Target, an adhesin domain-containing protein from Bacillota: MIDGNYNVILKTPMGAKKGELHLEATNDVLTGNITVGGKGTALENGTVSGDNFSFSGSLKSALGNITYDCSGTVEENALVATVKTKKGNFQLKGNRK

Starting antibody Fv: VH: QVQLQQPGAELVMPGASVKLSCKASGYTFTDSLMHWVKQRPGEGLEWIGEIYVEDDIRNDNQKFKGKATLTVDKSSSTAYMQLSSLTSEDSAVYYCAREDVNSLRGDFMDYWGQGTSVTVSS VL: DIQMTQSPSSLSASLGGKVTITCKASQDINKFLAWYQHKPGKGPRLLIHYASRLQPGIPSRFSGSGSGRDYSFSISNLEPVDIATYYCLQYQLGATFGAGTKLELK

Predicted structure:
């Protein structure tokens, strides 16, 4: 079951940023939210298949919206994902709370 | 004034385990990741893995899965790496290195210990 | 896994000269690349991160550049203190060191 709350670390050009990820699966649809650096947003277009998940979204900044696609896996308590953006791909790692 | 203290040497028997320590001072230990790096004699540097101190989030080099186990003790500001089932291939210098989560420069492993020389006797 | 190909494996250069070391990644690492100096008996020293950002206290004769898969590192006006082994490190996905470049003076 992928559902839960995760403490996460996102590796960015501005350093490692801590955050939180909330996942709720209903059949093959994934919903929830992600907060990084104190900025949070709901997940969009979320899907789940077994231990694999994906979702997308955008983060607002002073320089405009930055869109991303995130995909990864959860094995028991560990989460591993890649966040793809126009500015590059960033590693997201986490553990269940 | 950041310091990472490591013991200078460990002599161990084949098949045993050893637990290497890295005591941190001069910064907020829980606002960091601790990395471990291996160097065999005459060879280059090899990354073993990392652990985020606050939440125990690990990212291990798959080559060392089952060999190295990373842990932390927040109360003593000490990171540990346990090496299991030691062989002569594990004879190396092992470094710890920190990554500061609060750095706005985005530094990676910026401060390093002096390394622990592990010798696995035959 | 991301592979790092560092060239050359060794260099001989004259005082006051310039050397260039290259690293090629097996995939795009988006400038998540660092350069380290390593002298025997000491921990490695971070010189450059994010391909080109010089660490505080590192002399400006050290420089780095690159993007995508291809990165380079240069030392100008070589001094005796620069005798060391130099490593690139990708940190886009986990971390992978290059094989290193041993720098010697002629």
């Amino acid at each position: 079951m992928i559902d839960g709350n995760y403490n996460v670390i996102l590796k960015t050009p501005m350093g490692a940023k801590k955050g939180e990820l909330h996942l709720e699966a209903t059949n093959d649809v994934l919903t929830g939210n992600i907060t990084v650096g104190g900025k949070g947003t709901a997940l969009e277009n979320g899907t789940v298949s077994g231990d694999n998940f994906s979702f997308s979204g955008s983060l607002k900044s002073a320089l405009g919206n930055i869109t991303y696609d995130c995909s990864g896996t959860v094995e028991e308590n560990a989460l591993v994902a890649t966040v793809k953006t126009k500015k590059g791909n960033f590693q997201l790692k986490g553990n269940r709370k | 004034q950041v310091q990472l203290q490591q013991p200078g040497a460990e002599l161990v028997m084949p098949g045993a385990s050893v637990k290497l320590s890295c005591k941190a001072s001069g910064y907020t230990f829980t606002d960091s990741l601790m990395h471990w790096v291996k160097q065999r004699p005459g060879e280059g540097l090899e990354w073993i893995g990392e652990i985020y101190v606050e939440d125990d989030i690990r990212n291990d080099n798959q080559k060392f899965k089952g060999k190295a186990t990373l842990t932390v003790d927040k109360s003593s500001s000490t990171a540990y790496m346990q090496l299991s089932s030691l062989t002569s291939e594990d004879s190396a210098v092992y470094y710890c290195a920190r990554e500061d989560v609060n750095s706005l420069r985005g530094d990676f492993m910026d401060y390093w210990g002096q390394g622990t020389s592990v010798t696995v006797s035959s | 896994d991301i592979q790092m190909t560092q060239s050359p494996s060794s260099l001989s250069a004259s005082l006051g000269g310039k050397v260039t070391i290259t690293c090629k990644a097996s995939q795009d690492i988006n400038k998540f690349l660092a350069w380290y100096q390593h002298k025997p008996g000491k921990g490695p020293r971070l010189l450059i991160h994010y391909a080109s950002r010089l660490q505080p206290g590192i002399p400006s004769r050290f420089s780095g550049s690159g993007s995508g898969r291809d990165y380079s590192f240069s030392i100008s006006n070589l001094e005796p203190v620069d005798i060391a082994t130099y490593y690139c490190l990708q940190y886009q996905l986990g971390a992978t060191f290059g094989a290193g470049t041993k720098l010697e003076l002629k």

The site covered the target's strand residues 7–9, 11, 16–18, 88–91 and 93–95, and loop residues 12–15 and 87. At the start, VH Glu50 and VH Glu99 formed salt bridges with target Lys11, CDR-H2 lay against the strands, and CDR-L1 and CDR-L2 met the loop at target Pro13. Antibody residues are marked VH or VL and numbered sequentially along each chain; all others are the target's. Structures and binding effects alike came from modelling, and none was measured.

## Design 1: VH Asp56Asn + VL Asn30Phe

VH Asp56 in CDR-H2 made a backbone hydrogen bond to Asn95, and VL Asn30 in CDR-L1 only grazed Gly88 and Asn89. Computed binding went up, and this became the running best. VH Asn56 kept the bond, VL Phe30 packed against Gly88 and Asn89, and VH Asp55 gained a salt bridge with Lys18. The ring plausibly helped by covering the surface over the glycine, though neither mutation was tried alone.

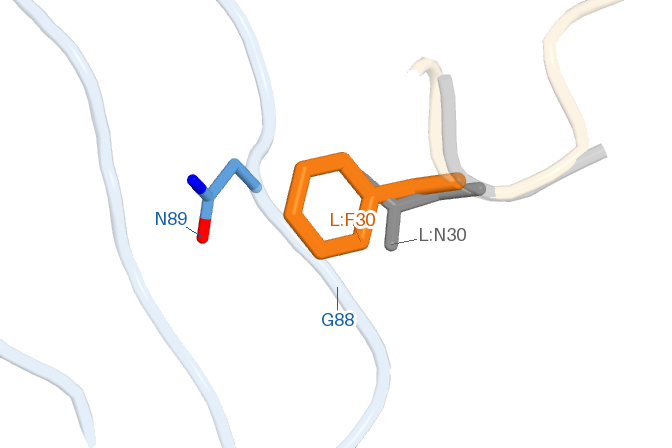
VL Asn30Phe beside Gly88 and Asn89, with the old side chain gray, the new one orange and target residues blue. In every panel, a dashed line is a polar contact in that particular model; some don't hold up in repeat predictions, and the text doesn't count them.

## Design 2: VH Tyr52His + VH Phe108Ser + VL Phe32Asn

VH Tyr52 rested on Ile9 and Lys18, VH Phe108 brushed Lys11, and VL Phe32 lay against Thr12, Pro13 and Phe90. By the model, this design was far less likely to bind than the running best. It could not be placed reliably on the target. Swapping aromatic rings for smaller, polar groups may have uncovered the hydrophobic patches at Ile9 and Phe90.

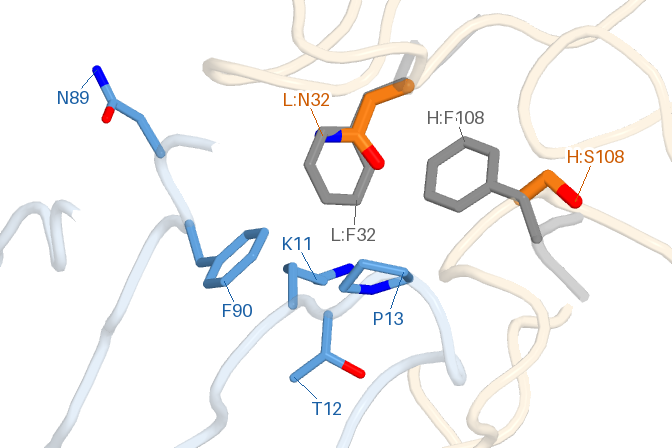
VL Phe32Asn and VH Phe108Ser, overlaid on the earlier pose, near Lys11, Pro13 and Phe90.

## Design 3: VH Glu99Gln + VL Phe32His

VH Glu99 in CDR-H3 paired with Lys11, while VL Phe32 covered Thr12, Pro13 and Phe90. The pair was computed to be strongly unfavorable. Again no dependable pose emerged. Glutamine lacks the charge for a salt bridge and histidine is more polar than phenylalanine, so either could have been responsible.

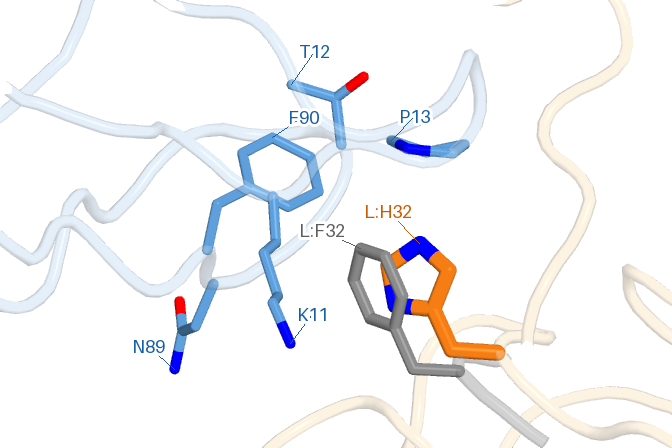
VL Phe32His near Thr12, Pro13 and Phe90.

## Design 4: VH Asp55Asn + VH Asn102Asp + VH Gly106Ser

VH Asp55 contacted Asn7, Lys18 and the Asn95 backbone. In CDR-H3, VH Asn102 hydrogen-bonded to the backbone of Ala16 and Lys18, and VH Gly106 skimmed Met14 and Gly15. The design outperformed the running best in silico and replaced it.

VH Asn55 gave up the Lys18 salt bridge and the Asn7 hydrogen bond, but still packed on Asn7 and bonded to Asn95. VH Asp102 kept its bonds and added packing on Lys18, and VH Ser106 reached Met14. A closer CDR-H3 fit may have outweighed the losses.

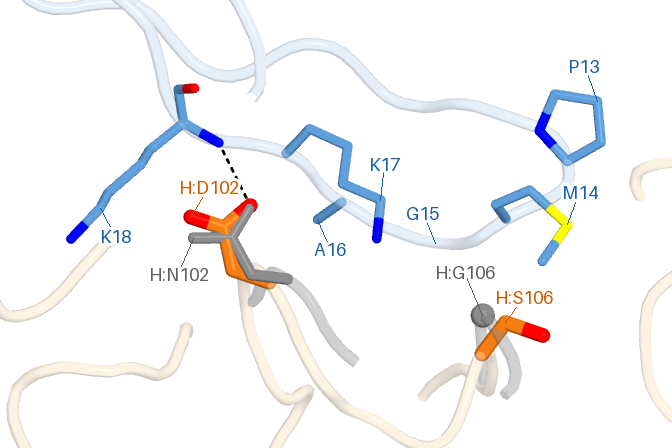
VH Asn102Asp and VH Gly106Ser along Met14 to Lys18.

## Design 5: VH Asn55Phe + VH Ile57Met + VH Asn59Phe

In CDR-H2, VH Asn55 touched Asn7 and Asn95, VH Ile57 spanned Asn7, Val8 and Lys93 to Asn95, and VH Asn59 hydrogen-bonded to Gln91 and Lys93. Computed binding went down.

VH Phe55 kept the old contacts, but VH Met57 left Asn7, Val8 and Asn95 for Ile9. VH Phe59 packed more widely while losing the hydrogen bonds, and CDR-H3 stopped packing on Lys18. The added bulk apparently did not make up for these losses.

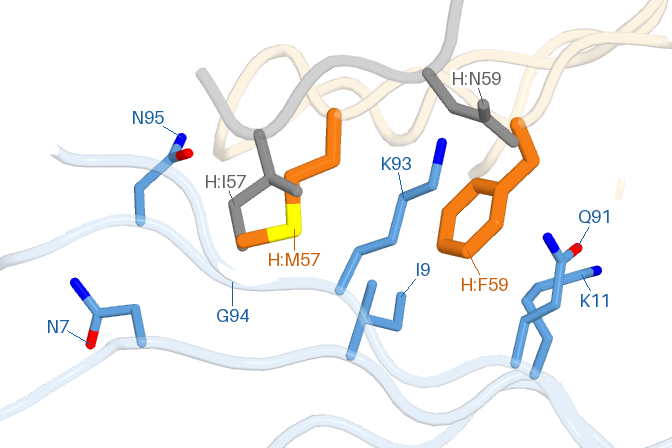
VH Ile57Met and VH Asn59Phe near Ile9, Gln91 and Lys93.

## Design 6: VH Glu50Lys + VH Tyr52Ile

VH Glu50 formed a salt bridge with Lys11, and VH Tyr52 covered Ile9. This design underperformed badly in silico. The model found no convincing arrangement of the complex. Repulsion between the new lysine and Lys11 is a likely cause, although losing the tyrosine ring may also have mattered.

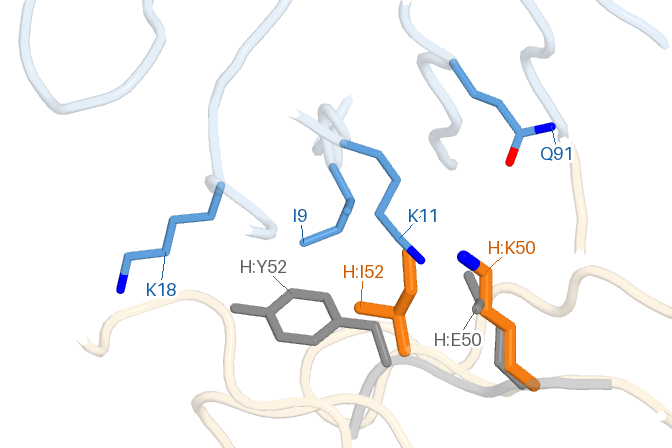
VH Glu50Lys and VH Tyr52Ile, overlaid on the earlier pose, near Ile9 and Lys11.

## Design 7: VH Ser106Pro

VH Ser106 in CDR-H3 sat against Met14. The mutation was computed to be favorable and was carried forward. VH Pro106 touched the same residue, so the contacts alone did not explain the gain. Proline may have stiffened the loop or offered methionine a less polar surface.

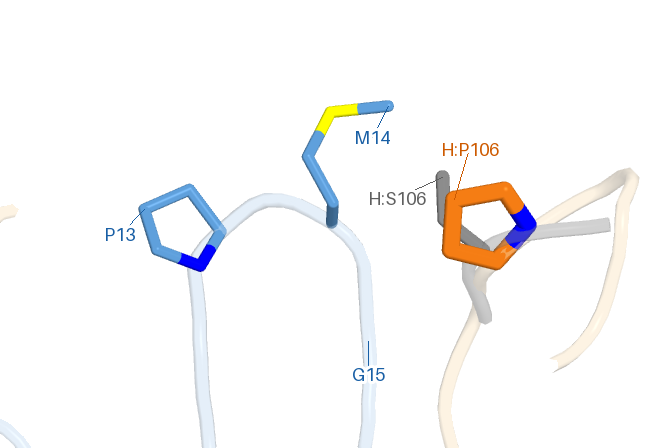
VH Ser106Pro beside Pro13, Met14 and Gly15.

## Design 8: VL Phe32Met + VL Gln92Asn

VL Phe32 packed against Thr12, Pro13 and Phe90, and VL Gln92 in CDR-L3 hydrogen-bonded to the Asn89 backbone. The model made this design more likely to bind, and it became the running best.

Both new residues kept those contacts, while VL Arg53 lost its bond to the Pro13 backbone. The contacts gave no clear reason for the gain, but methionine, unlike the asparagine and histidine tried earlier, preserved a nonpolar surface.

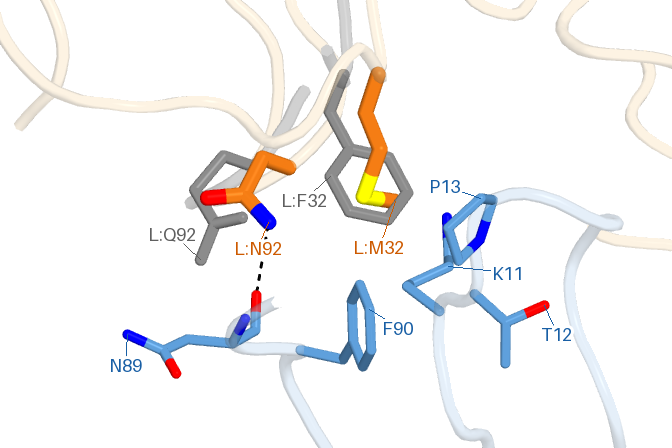
VL Phe32Met and VL Gln92Asn near Pro13, Asn89 and Phe90.

## Design 9: VL Leu93Asn

VL Leu93 in CDR-L3 had only a glancing contact with Gln91. Computed binding stayed about level, and the mutation was not kept. VL Asn93 packed against Gln91, but VH Asn59 lost its hydrogen bond to that residue, so the effects may have cancelled.

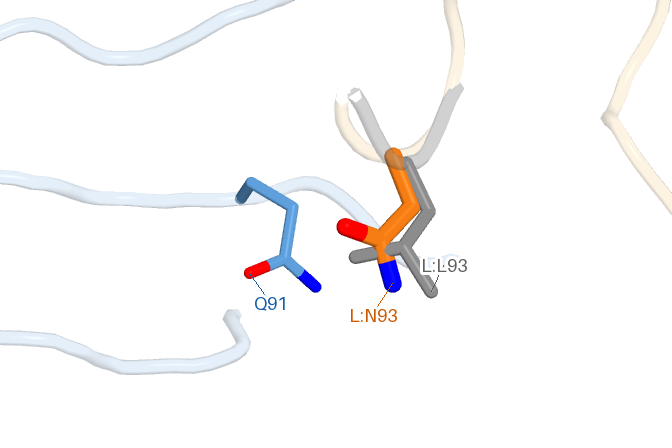
VL Leu93Asn next to Gln91.

## Design 10: VH Tyr52Gly + VH Asn55Gly + VH Asn59Arg

VH Tyr52 covered Ile9, VH Asn55 touched Asn7 and Asn95, and VH Asn59 bonded to Gln91 and Lys93. Computed binding went down sharply.

VH Gly52 hardly reached Ile9, VH Gly55 lost Asn7, and VH Arg59 bonded to Gln91 but no longer to Lys93. The glycines probably removed packing and loosened CDR-H2, while arginine put a positive charge beside a lysine.

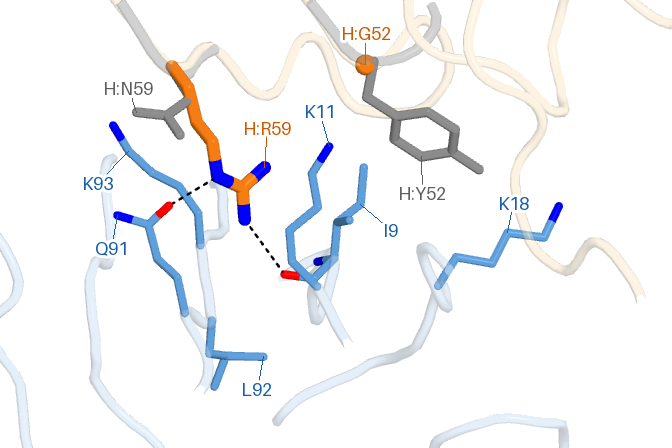
VH Tyr52Gly and VH Asn59Arg near Ile9, Gln91 and Lys93.

## Design 11: VH Ile57Ser + VL Asn92Gly

VH Ile57 bridged Asn7 and Val8 on one strand and Lys93 to Asn95 on another, and VL Asn92 bonded to the Asn89 backbone. Together the mutations were computed to be highly unfavorable.

Both smaller residues made only faint contact, and VL Phe30 came off Asn89. Serine was probably too small and polar to bridge the strands, and glycine had no side chain to bond with.

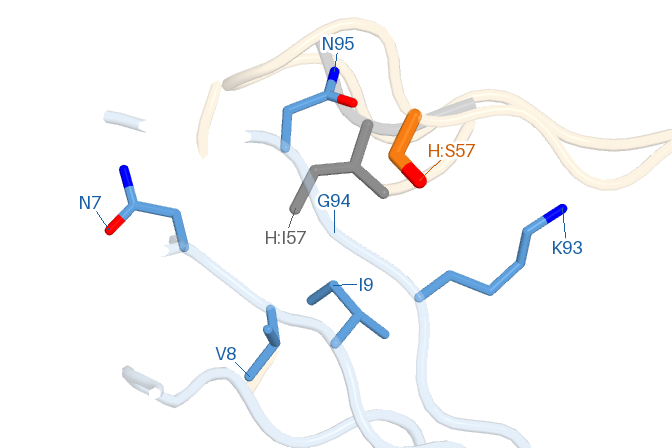
VH Ile57Ser among Asn7, Val8 and Lys93 to Asn95.

## Design 12: VH Ile57Val + VH Ser103Arg + VL Phe30Leu

VH Ile57 lay across the same strands, VH Ser103 grazed Lys17, and VL Phe30 covered Gly88 and Asn89. The design fell far behind the running best in silico.

VH Val57 gained Ile9 but lost Val8 and Asn95, and VH Asn56 lost its Asn95 bond. VH Arg103 stayed peripheral, and VL Leu30 traded Asn89 for Phe90. As with methionine and serine, replacing the isoleucine lost packing on Asn95, suggesting its shape mattered, though the other mutations may have contributed.

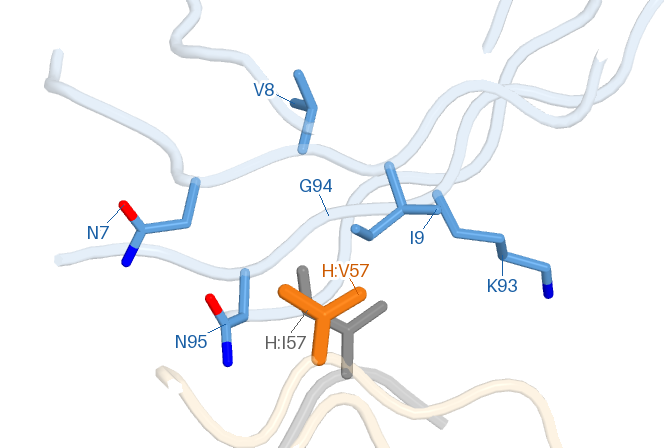
VH Ile57Val near Asn7, Ile9 and Lys93 to Asn95.

## Design 13: VH Asp102Asn + VH Phe108Ser

VH Asp102 bonded to the backbone of Ala16 and Lys18 and packed on Lys18, while VH Phe108 scarcely met Lys11. By the model, this design was about as likely to bind as the running best, which stayed in place.

VH Asn102 kept the bonds without the packing, and VH Ser108 made no lasting contact. Neither the charge nor the ring seemed essential, which suggests that the other mutations drove the drop in design 2.

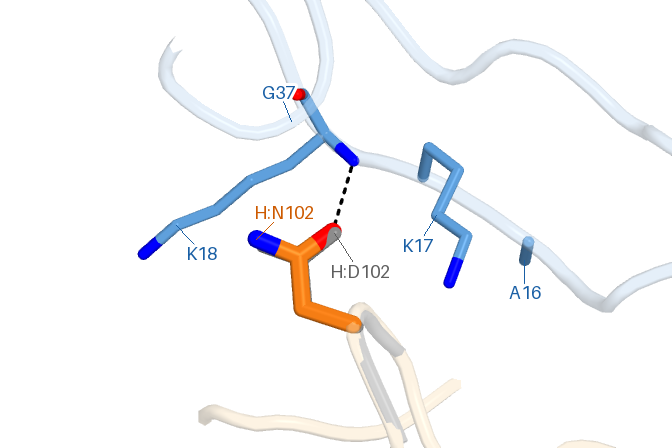
VH Asp102Asn beside Ala16, Lys17 and Lys18.

## Design 14: VH Asn59Asp + VH Val101Trp

VH Asn59 bonded to Gln91 and Lys93, and VH Val101 in CDR-H3 nestled against Ile9, Ala16 and Lys18. Computed binding went down steeply.

VH Asp59 gained a salt bridge with Lys93 but lost Gln91. VH Trp101 touched the same residues as valine had, yet neighboring VH Asp102 lost its hold on Ala16 and Lys18. The large ring may have pushed the loop off that strand.

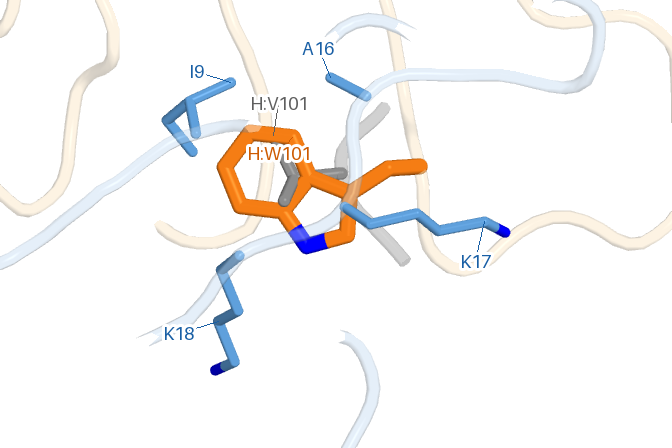
VH Val101Trp near Ile9, Ala16 and Lys18.

## Design 15: VH Asp100Ala + VH Asp102Tyr + VL Met32Phe

VH Asp100 brushed Ala16, VH Asp102 held Ala16 and Lys18, and VL Met32 lay against Thr12, Pro13 and Phe90. The model left this design much less likely to bind.

VH Ala100 and VL Phe32 touched what their predecessors had, whereas VH Tyr102 kept the Ala16 bond but lost Lys18. That loss is a plausible cause, though no mutation was isolated.

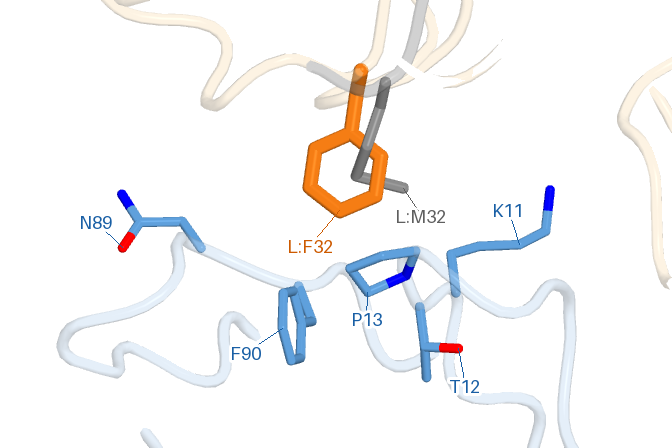
VL Met32Phe near Thr12, Pro13 and Phe90.

## Overall best design

Design 8 was the best overall, with a confidently modelled interface and computed binding far above the start. It carried VH Asp55Asn + VH Asp56Asn + VH Asn102Asp + VH Gly106Pro + VL Asn30Phe + VL Phe32Met + VL Gln92Asn.

Final sequence: VH: QVQLQQPGAELVMPGASVKLSCKASGYTFTDSLMHWVKQRPGEGLEWIGEIYVENNIRNDNQKFKGKATLTVDKSSSTAYMQLSSLTSEDSAVYYCAREDVDSLRPDFMDYWGQGTSVTVSS VL: DIQMTQSPSSLSASLGGKVTITCKASQDIFKMLAWYQHKPGKGPRLLIHYASRLQPGIPSRFSGSGSGRDYSFSISNLEPVDIATYYCLQYNLGATFGAGTKLELK

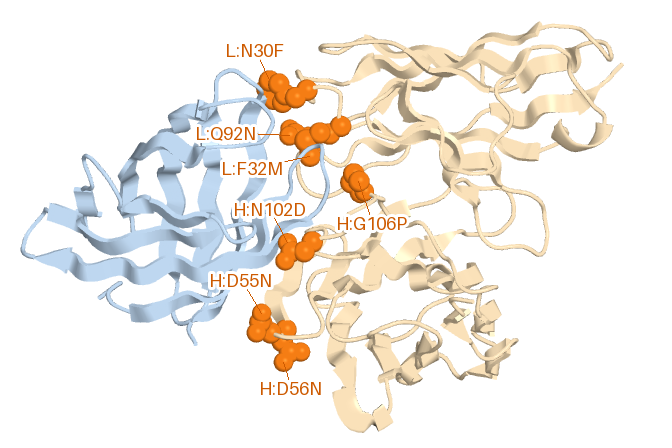
The final complex, with the target pale blue, the antibody pale orange and side chains that differ from the start as orange spheres.

## What the target wants

Only VH Ser106Pro and VL Leu93Asn were tried alone, so most preferences are inferred from combinations. The predictions favored glutamates at VH 50 and VH 99 facing Lys11, tyrosine at VH 52 over Ile9, and isoleucine at VH 57 across the strands. Asparagines suited VH 55, VH 56, VH 59 and VL 92, bonding to Asn95, Gln91, Lys93 and Asn89.

In CDR-H3, they favored a compact valine at VH 101, aspartate or asparagine at VH 102 along Ala16 and Lys18, and proline at VH 106 against Met14. CDR-L1 did best with nonpolar side chains: phenylalanine at VL 30 over Gly88 and Asn89, and methionine at VL 32 against Pro13 and Phe90.

The predictions argued against removing or reversing the charges facing Lys11, replacing VH Tyr52 or VH Ile57, making VL 32 polar, stripping contact residues to glycine, and putting large rings at VH 101 or VH 102.